Interviewer: What does a binder do with a surface where charged side chains lie among tyrosines and small nonpolar residues? That is the problem at this site on a bacterial DUF433 domain-containing protein.

The target sequence is MGFQRISADPGRMGGLPTIRDTRVTVTAVLGQLAAGQTPQDIVRDYPYLELDDIYAALAFASATLAEREMPFVAA

The starting nanobody, numbered sequentially along its chain, is QVQLVESGGGLVQPGGSLRLSCAASRSISDILETGWYRQAPGKERESVASHEKFGPIYYADSVKGRFTISRDNAKNTVYLQMNSLKPEDTAVYYCTTHYRGERPDSWGQGTQVTVSS

Structure prediction before any mutation:
């Protein structure tokens, strides 16, 4: 099964993974969580998102990390 | 509701530079995202550069290395520095800002950039 709430389109954010057809990248969702924002805080700030979108971003990131070798040199 | 005014466009020769400005009517110190789009005649609007507060700075492949997005919070202004301009950069350029709790659907009037061959 794919990630129904995550899409990538070359015409949107250069093909970066985003929440559905929005411009909100998975990276931006994760960055806000890492900065201490709750999923509820995020959907308050982005009224066109839903809580399930936040959890979908986490699930997508988890699956991606499970399949990738992380670079040992930080950017 | 935010009002956005783009400026700094004009006619420039290939290889030249321009700096676009986007003056916002509200503080930009705590916006969630800001970016630049362009639309050439007969084409769809395309994203050129974007900066999400907690995400990556995005540049379209066609402008990467030549364009730089930046901002000055004290002046409530977002910038797009455009170097090494090409005829294919000819378009009307628009800026956006995304404020907390709002939809990102406000656009300015745009500023025309023309790179003559």
């Amino acid at each position: 099964m794919g990630f129904q709430r995550i899409s990538a389109d070359p015409g949107r954010m250069g093909g970066l993974p985003t929440i559905r057809d929005t411009r909100v990248t998975v990276t931006a969702v994760l960055g806000q969580l890492a900065a201490g924002q709750t999923p509820q805080d995020i959907v308050r700030d982005y009224p066109y998102l839903e809580l399930d979108d936040i959890y979908a971003a986490l699930a997508f990131a988890s699956a991606t990390l499970a399949e990738r070798e992380m670079p040992f040199v930080a950017a | 509701q935010v009002q956005l005014v783009e400026s700094g466009g004009g006619l420039v020769q290939p290889g030249g530079s321009l700096r676009l400005s986007c003056a916002a009517s509200r503080s930009i110190s705590d916006i969630l995202e800001t970016g630049w789009y362009r639309q050439a005649p007969g084409k769809e609007r395309e994203s050129v550069a974007s900066h999400e507060k907690f995400g990556p700075i995005y540049y379209a492949d066609s402008v990467k290395g030549r364009f730089t997005i930046s901002r000055d919070n004290a002046k409530n202004t977002v910038y797009l520095q455009m170097n090494s301009l090409k005829p294919e950069d000819t378009a009307v350029y628009y800026c956006t800002t995304h404020y907390r709790g709002e939809r990102p659907d406000s656009w300015g009037q745009g500023t025309q950039v023309t790179v003559s061959s």

Designer: It has to satisfy buried charges while fitting the greasy surface beside them. All structures here are computed, and each effect comes from a model's assessment of the interface, not from a measurement. Every round changes the baseline, the best design so far.

Interviewer: The first round takes glutamate 33 to phenylalanine in CDR1 and phenylalanine 54 to glycine in CDR2. Glu33 forms a salt bridge with target Arg23, while Phe54 rests on target Gly31, Gln32 and Ala35. What happens?

Designer: The pair is predicted to stabilize the complex greatly and becomes the baseline. Phe33 lies against Arg23, and Gly54 only grazes the target. Binder Glu52 leaves its hydrogen bonds with target Thr25 to take over the salt bridge and hydrogen-bond to target Tyr46. Arg23 thus has both an aromatic face and a countercharge, a plausible benefit, though neither swap can be credited alone.

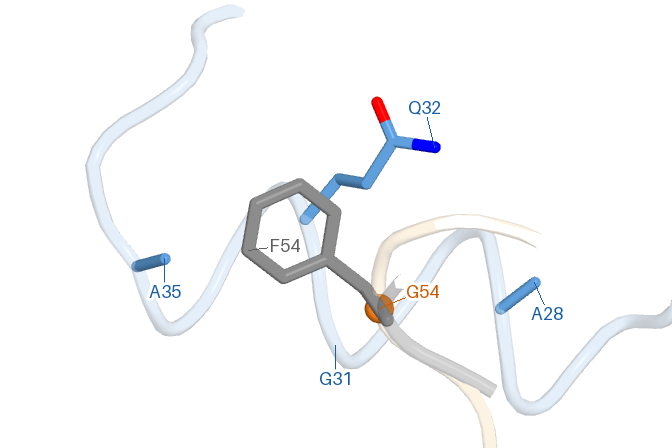
Phenylalanine 54 to glycine near target Gly31, Gln32 and Ala35, with the old side chain gray, the new one orange and target residues blue. These views use one predicted model apiece and draw its polar contacts as dashes; only those that persist from model to model count as bonds in the text.

Interviewer: What about leucine 32 to tyrosine with glycine 54 to tyrosine? Leu32 sits against target Asp45 and Tyr46, and Gly54 skims the helix around target Ala28.

Designer: That is predicted to be very damaging. The model cannot place the binder reliably. Either ring might crowd the interface.

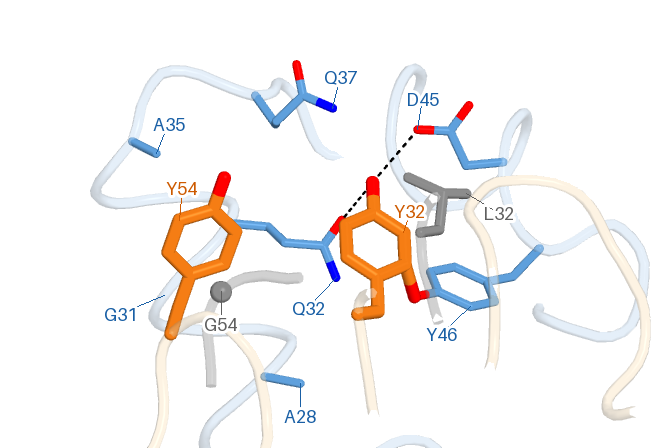
Leucine 32 to tyrosine and glycine 54 to tyrosine, with target Ala28, Gln32, Asp45 and Tyr46.

Interviewer: Take glycine 54 to aspartate, beside that helix, with glycine 101 to alanine in CDR3. Gly101 makes a backbone-to-backbone hydrogen bond with target Asp45.

Designer: Together they are predicted to destabilize the complex severely, leaving no trustworthy binding geometry. Glycine allows tight approaches and unusual backbone angles, which either position may need.

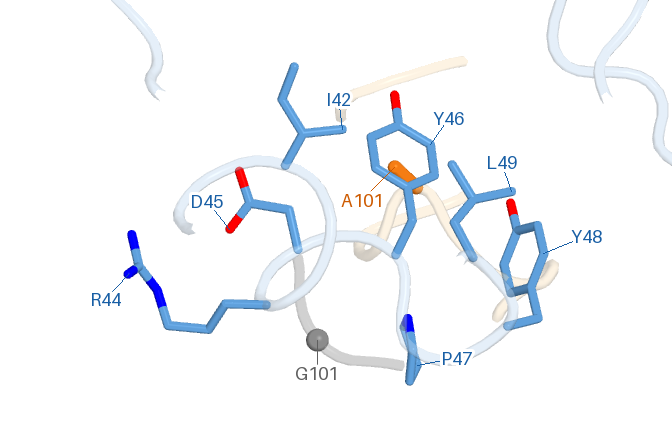
Glycine 101 to alanine, laid onto the earlier design's pose, near target Arg44, Asp45 and Pro47.

Interviewer: Suppose we take phenylalanine 33 to glutamate, removing the ring from target Arg23, and proline 56 to valine in CDR2, where the proline brushes target Thr27.

Designer: The combination is predicted to be damaging. Val56 makes similarly faint contact. Glu33 reclaims Arg23, and binder Glu52 returns to target Thr25, giving up Tyr46. Position 33 seems to steer Glu52, although the valine may share in the loss.

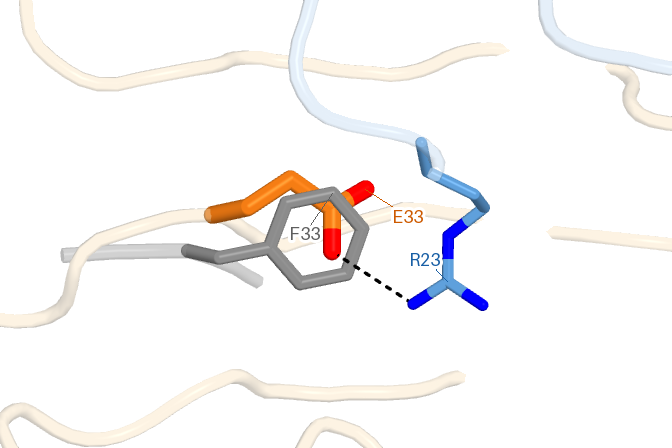
Phenylalanine 33 to glutamate beside target Arg23.

Interviewer: And tyrosine 58 to glutamate with glycine 101 to proline? Tyr58, in CDR2, covers target Met13 and Gly14 and hydrogen-bonds to the Gly14 backbone, while Gly101 pairs with target Asp45.

Designer: They are predicted to destabilize the complex heavily, and the binder's placement becomes uncertain. Glutamate cannot replace an aromatic surface, and proline stiffens the backbone and has no amide hydrogen to donate. Either could be responsible.

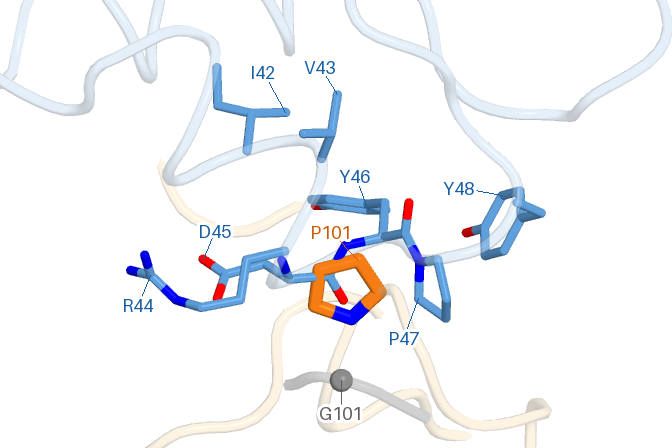
Glycine 101 to proline, laid onto the earlier design's pose, near target Arg44, Asp45 and Tyr46.

Interviewer: How does glutamate 52 to aspartate fare? This CDR2 residue pairs with target Arg23, touches Ala28 and Tyr46, and hydrogen-bonds to that tyrosine.

Designer: Though it keeps the charge, the swap is predicted to be highly damaging. No convincing arrangement emerges. Aspartate is one methylene shorter and probably cannot reach both Arg23 and Tyr46.

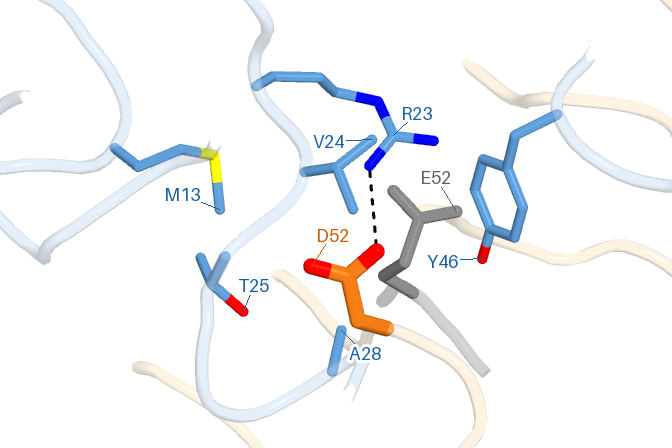
Glutamate 52 to aspartate among target Arg23, Ala28 and Tyr46.

Interviewer: In CDR3, His98 hydrogen-bonds to target Arg23 and Tyr48 and nestles against Tyr46 and Tyr48. What does histidine 98 to methionine do?

Designer: It is predicted to destabilize the complex sharply, with no dependable structure to inspect. Methionine lacks both the flat ring and the hydrogen-bonding nitrogens, which likely matter among these polar, aromatic neighbors.

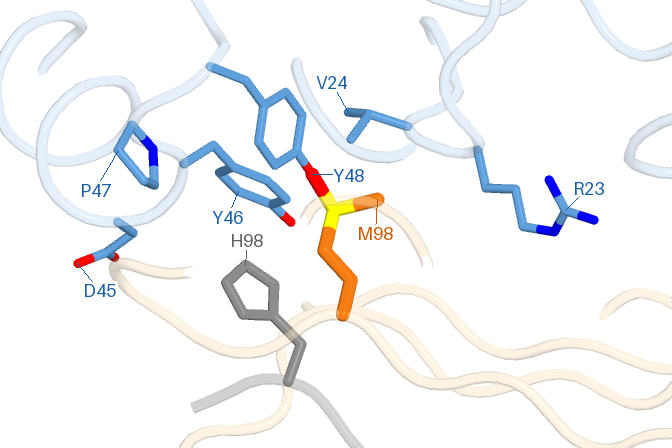
Histidine 98 to methionine near target Arg23, Tyr46 and Tyr48.

Interviewer: Consider tyrosine 58 to glutamine with arginine 100 to glutamate. Tyr58 lies over target Met13 and Gly14, and Arg100, in CDR3, forms a salt bridge with target Asp45.

Designer: This round is predicted to be severely damaging, and the docking is unresolved. An acid facing Asp45 could be repelled, but the missing ring at 58 is an equally available explanation.

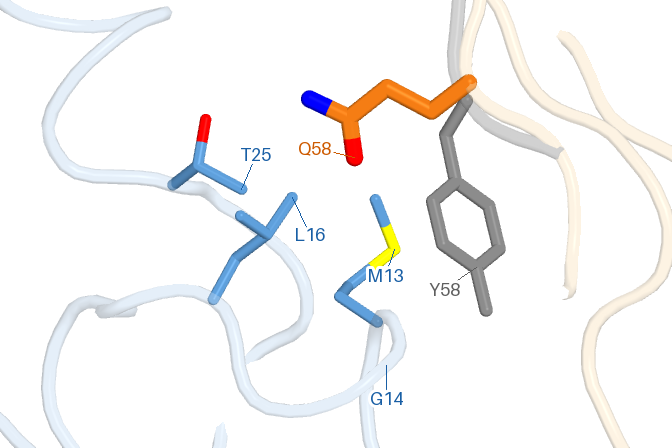
Tyrosine 58 to glutamine, laid onto the earlier design's pose, near target Met13, Gly14 and Leu16.

Interviewer: What of phenylalanine 33 to leucine, against target Arg23, with glycine 54 to arginine, at the edge of the target helix?

Designer: The two are predicted to destabilize the complex greatly, and the model settles on no clear position. Leucine offers Arg23 no aromatic face, while arginine adds bulk and charge by the helix. Their effects cannot be separated.

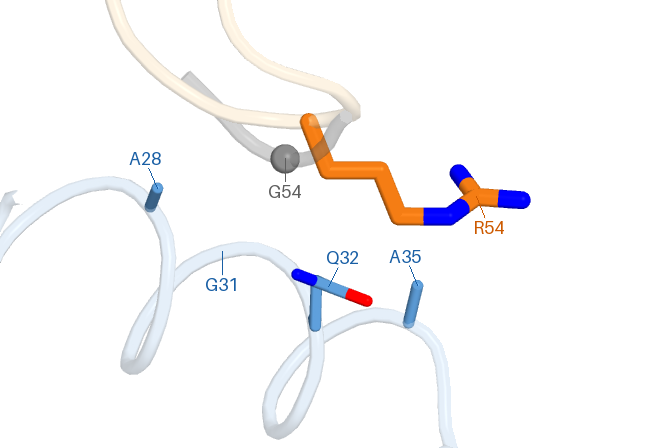
Glycine 54 to arginine near target Ala28, Gly31, Gln32 and Ala35.

Interviewer: Arg103 in CDR3 makes only glancing contact with target Pro47 and Tyr48. How about arginine 103 to serine?

Designer: That swap is predicted to be advantageous, so it joins the baseline. Ser103 tucks against Pro47. Binder Asp105 gains a salt bridge with target Arg23, and binder His98 trades its hydrogen bonds for one to the target's Asp45 backbone, while binder Pro104 leaves Tyr48. A smaller side chain may let the loop settle differently.

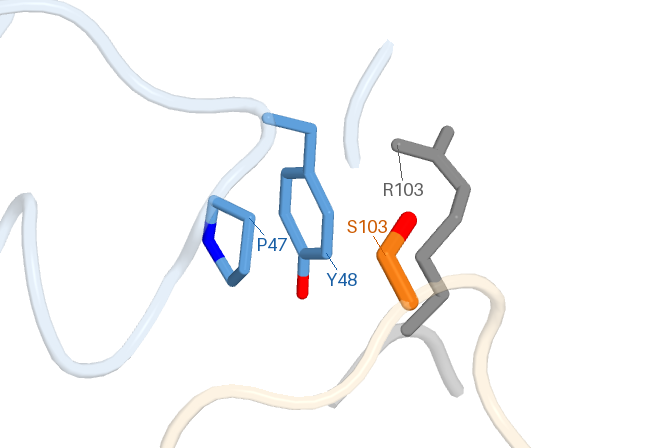
Arginine 103 to serine beside target Pro47 and Tyr48.

Interviewer: From there, with Ser103 against target Pro47, what does serine 103 to glutamate bring?

Designer: It is predicted to destabilize the complex. Glu103 only brushes Pro47 and Tyr48, and binder His98 and Pro104 revert to their earlier contacts. Long residues of either charge trail serine, suggesting that size matters more than sign.

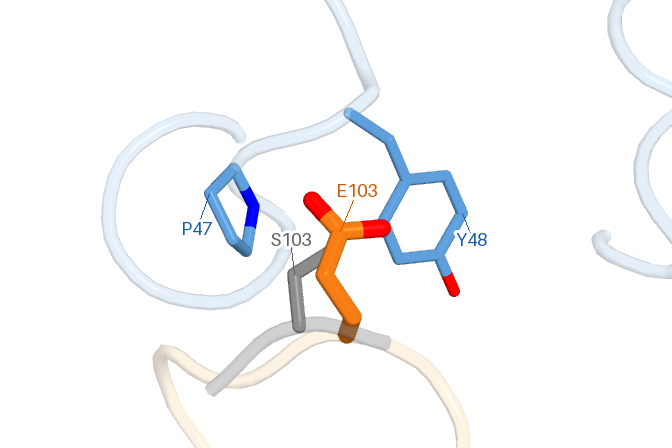
Serine 103 to glutamate beside target Pro47 and Tyr48.

Interviewer: What about tyrosine 58 to arginine alone, replacing the ring on target Met13 and Gly14?

Designer: The change is predicted to be very damaging. Arg58 moves to target Leu16, and the Gly14 hydrogen bond disappears. Binder Glu52 also abandons target Arg23 and Tyr46 for Met13 and Thr25. The tyrosine probably helps position CDR2 as well as making its own contacts.

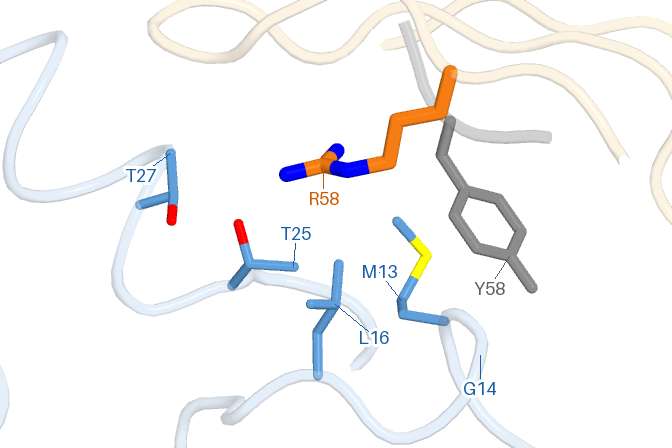
Tyrosine 58 to arginine near target Met13, Gly14, Leu16 and Thr25.

Interviewer: Take phenylalanine 33 to tyrosine, on target Arg23, with glycine 54 to serine, skimming the target helix.

Designer: These are predicted to destabilize the complex substantially. Tyr33 still meets Arg23, and Ser54 makes light contact. Binder Lys53 loses its packing against target Gln32, while binder Pro56 leans on Thr27. CDR2 may shift, but those modest differences hardly explain so large a loss.

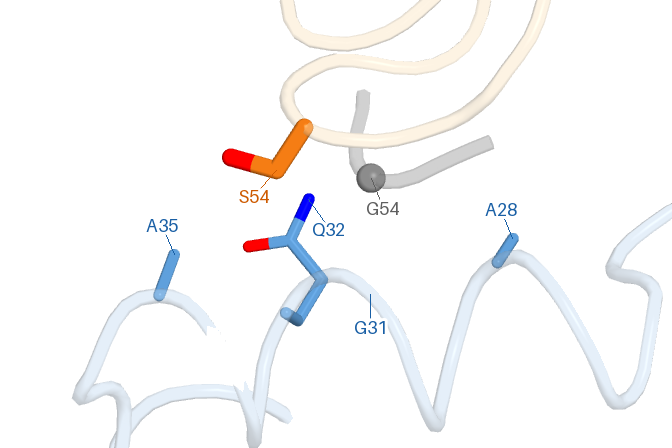
Glycine 54 to serine near target Ala28, Gly31, Gln32 and Ala35.

Interviewer: His98 now bonds to the target's Asp45 backbone and rests against Tyr46 and Tyr48. And histidine 98 to arginine?

Designer: Arginine is predicted to be damaging there. It contacts and hydrogen-bonds to Tyr48, but brings positive charge close to target Arg23, and binder Ser103 loses Pro47. Repulsion and a poorer fit are likely causes.

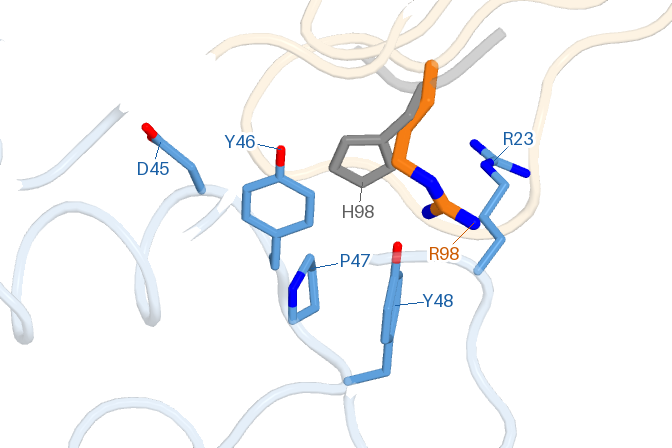
Histidine 98 to arginine among target Arg23, Asp45, Tyr46 and Tyr48.

Interviewer: What happens with just phenylalanine 33 to methionine, where the ring meets target Arg23?

Designer: It is predicted to destabilize the complex strongly. Met33 scarcely reaches Arg23, and a new hydrogen bond from binder Asp105 to target Tyr48 does not compensate. This isolates position 33 and suggests that hydrophobicity is insufficient without a flat ring against the arginine.

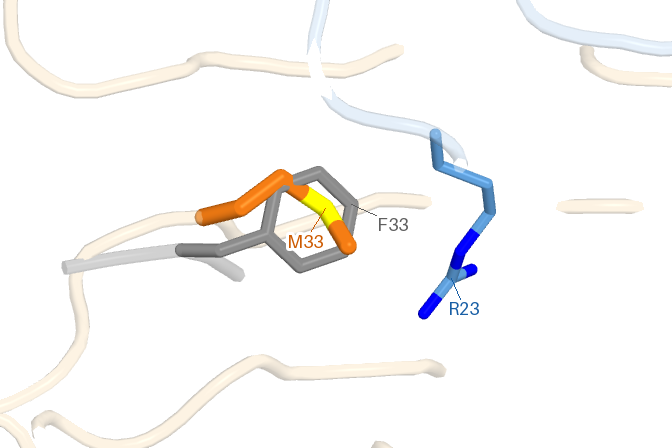
Phenylalanine 33 to methionine beside target Arg23.

Interviewer: And glycine 101 to aspartate, at the backbone link to target Asp45?

Designer: That is predicted to be highly damaging. Asp101 holds no lasting contact, so the link is gone, and binder Arg100 ends up near the like-charged target Arg44. Alanine and proline also appear in poor designs, so I suspect a need for glycine's backbone freedom, beyond any repulsion between acids.

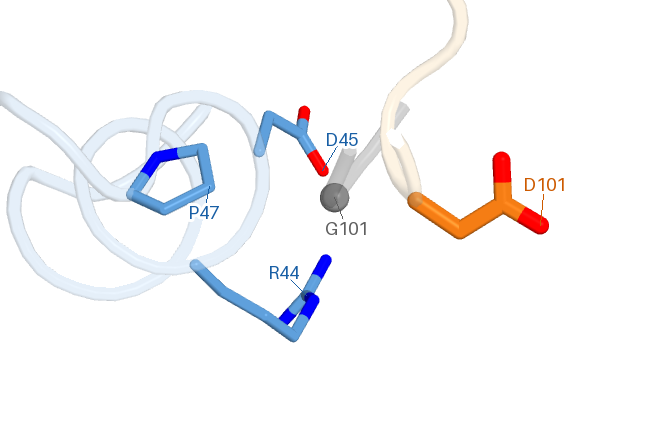
Glycine 101 to aspartate near target Arg44, Asp45 and Pro47.

Interviewer: How about glycine 54 to proline, by the target helix, with arginine 100 to leucine, at the salt bridge to target Asp45?

Designer: The pair is predicted to destabilize the complex severely, without a credible bound arrangement. Proline could distort the CDR2 turn, and leucine cannot form the salt bridge. Either might suffice.

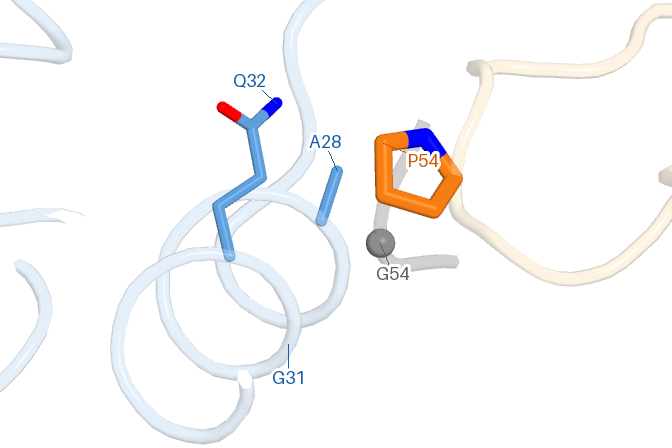
Glycine 54 to proline, laid onto the earlier design's pose, near target Ala28, Gly31 and Gln32.

Interviewer: Ile28 in CDR1 has no persistent contact with the target. What does isoleucine 28 to phenylalanine do?

Designer: It is predicted to stabilize the complex and is carried into the baseline. Phe28 also stays off the target, yet binder His98 and Asp105 both gain hydrogen bonds to target Tyr48. The effect looks indirect, perhaps through loop packing, but the contacts do not show how.

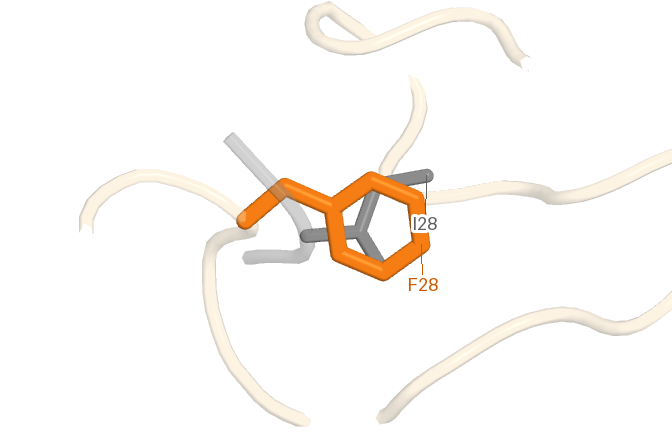
Isoleucine 28 to phenylalanine, with no target residue close enough to be drawn.

Interviewer: And phenylalanine 33 to arginine, at the contact with target Arg23?

Designer: The swap is predicted to be very damaging. Arg33 lies against Arg23, putting like charges together. Binder Glu52 loses its salt bridge, His98 its bond to target Asp45, and Ser103 its contact with target Pro47. The extra charge probably disrupts the surrounding network.

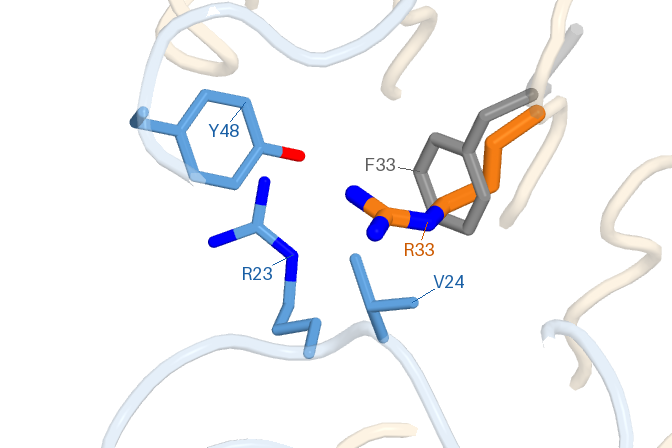
Phenylalanine 33 to arginine near target Arg23, Val24 and Tyr48.

Interviewer: Which design comes out best overall?

Designer: The one carrying Phe28, Phe33, Gly54 and Ser103. It has a confidently modelled interface and is predicted to stabilize the complex greatly relative to the start.

Its sequence is QVQLVESGGGLVQPGGSLRLSCAASRSFSDILFTGWYRQAPGKERESVASHEKGGPIYYADSVKGRFTISRDNAKNTVYLQMNSLKPEDTAVYYCTTHYRGESPDSWGQGTQVTVSS

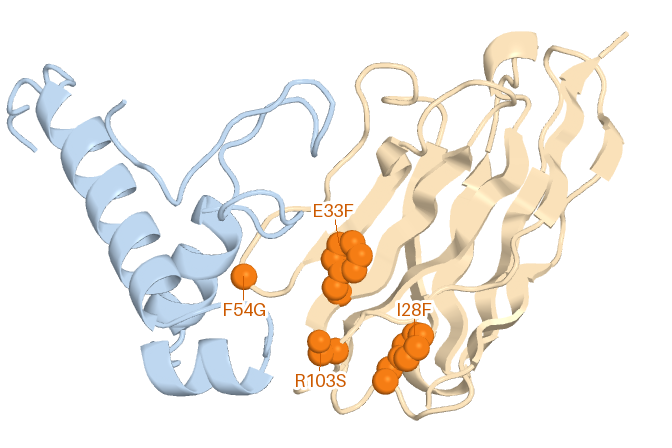
The whole final complex, with the target pale blue, the binder pale orange and side chains that differ from the start as orange spheres.

Interviewer: So what does this target want from a binder?

Designer: The predictions favor surrounding target Arg23 with a phenylalanine ring at binder position 33 and acids at 52 and 105, with glutamate's full reach at 52. They favor tyrosine at 58 over the target's Met13 and Gly14, and histidine at 98 against its Tyr46 and Tyr48. Along the target's Asp45 to Pro47 stretch, they favor glycine at 101 and a small residue such as serine at 103. Phenylalanine at 28 appears to help from outside the interface.

Binder Leu32, Gly54 and Arg100 also look worth keeping, though they change only in paired swaps. The predictions argue against adding positive charge beside target Arg23, trading the contacting rings for flexible chains, shortening binder Glu52, or putting a long charged side chain at 103.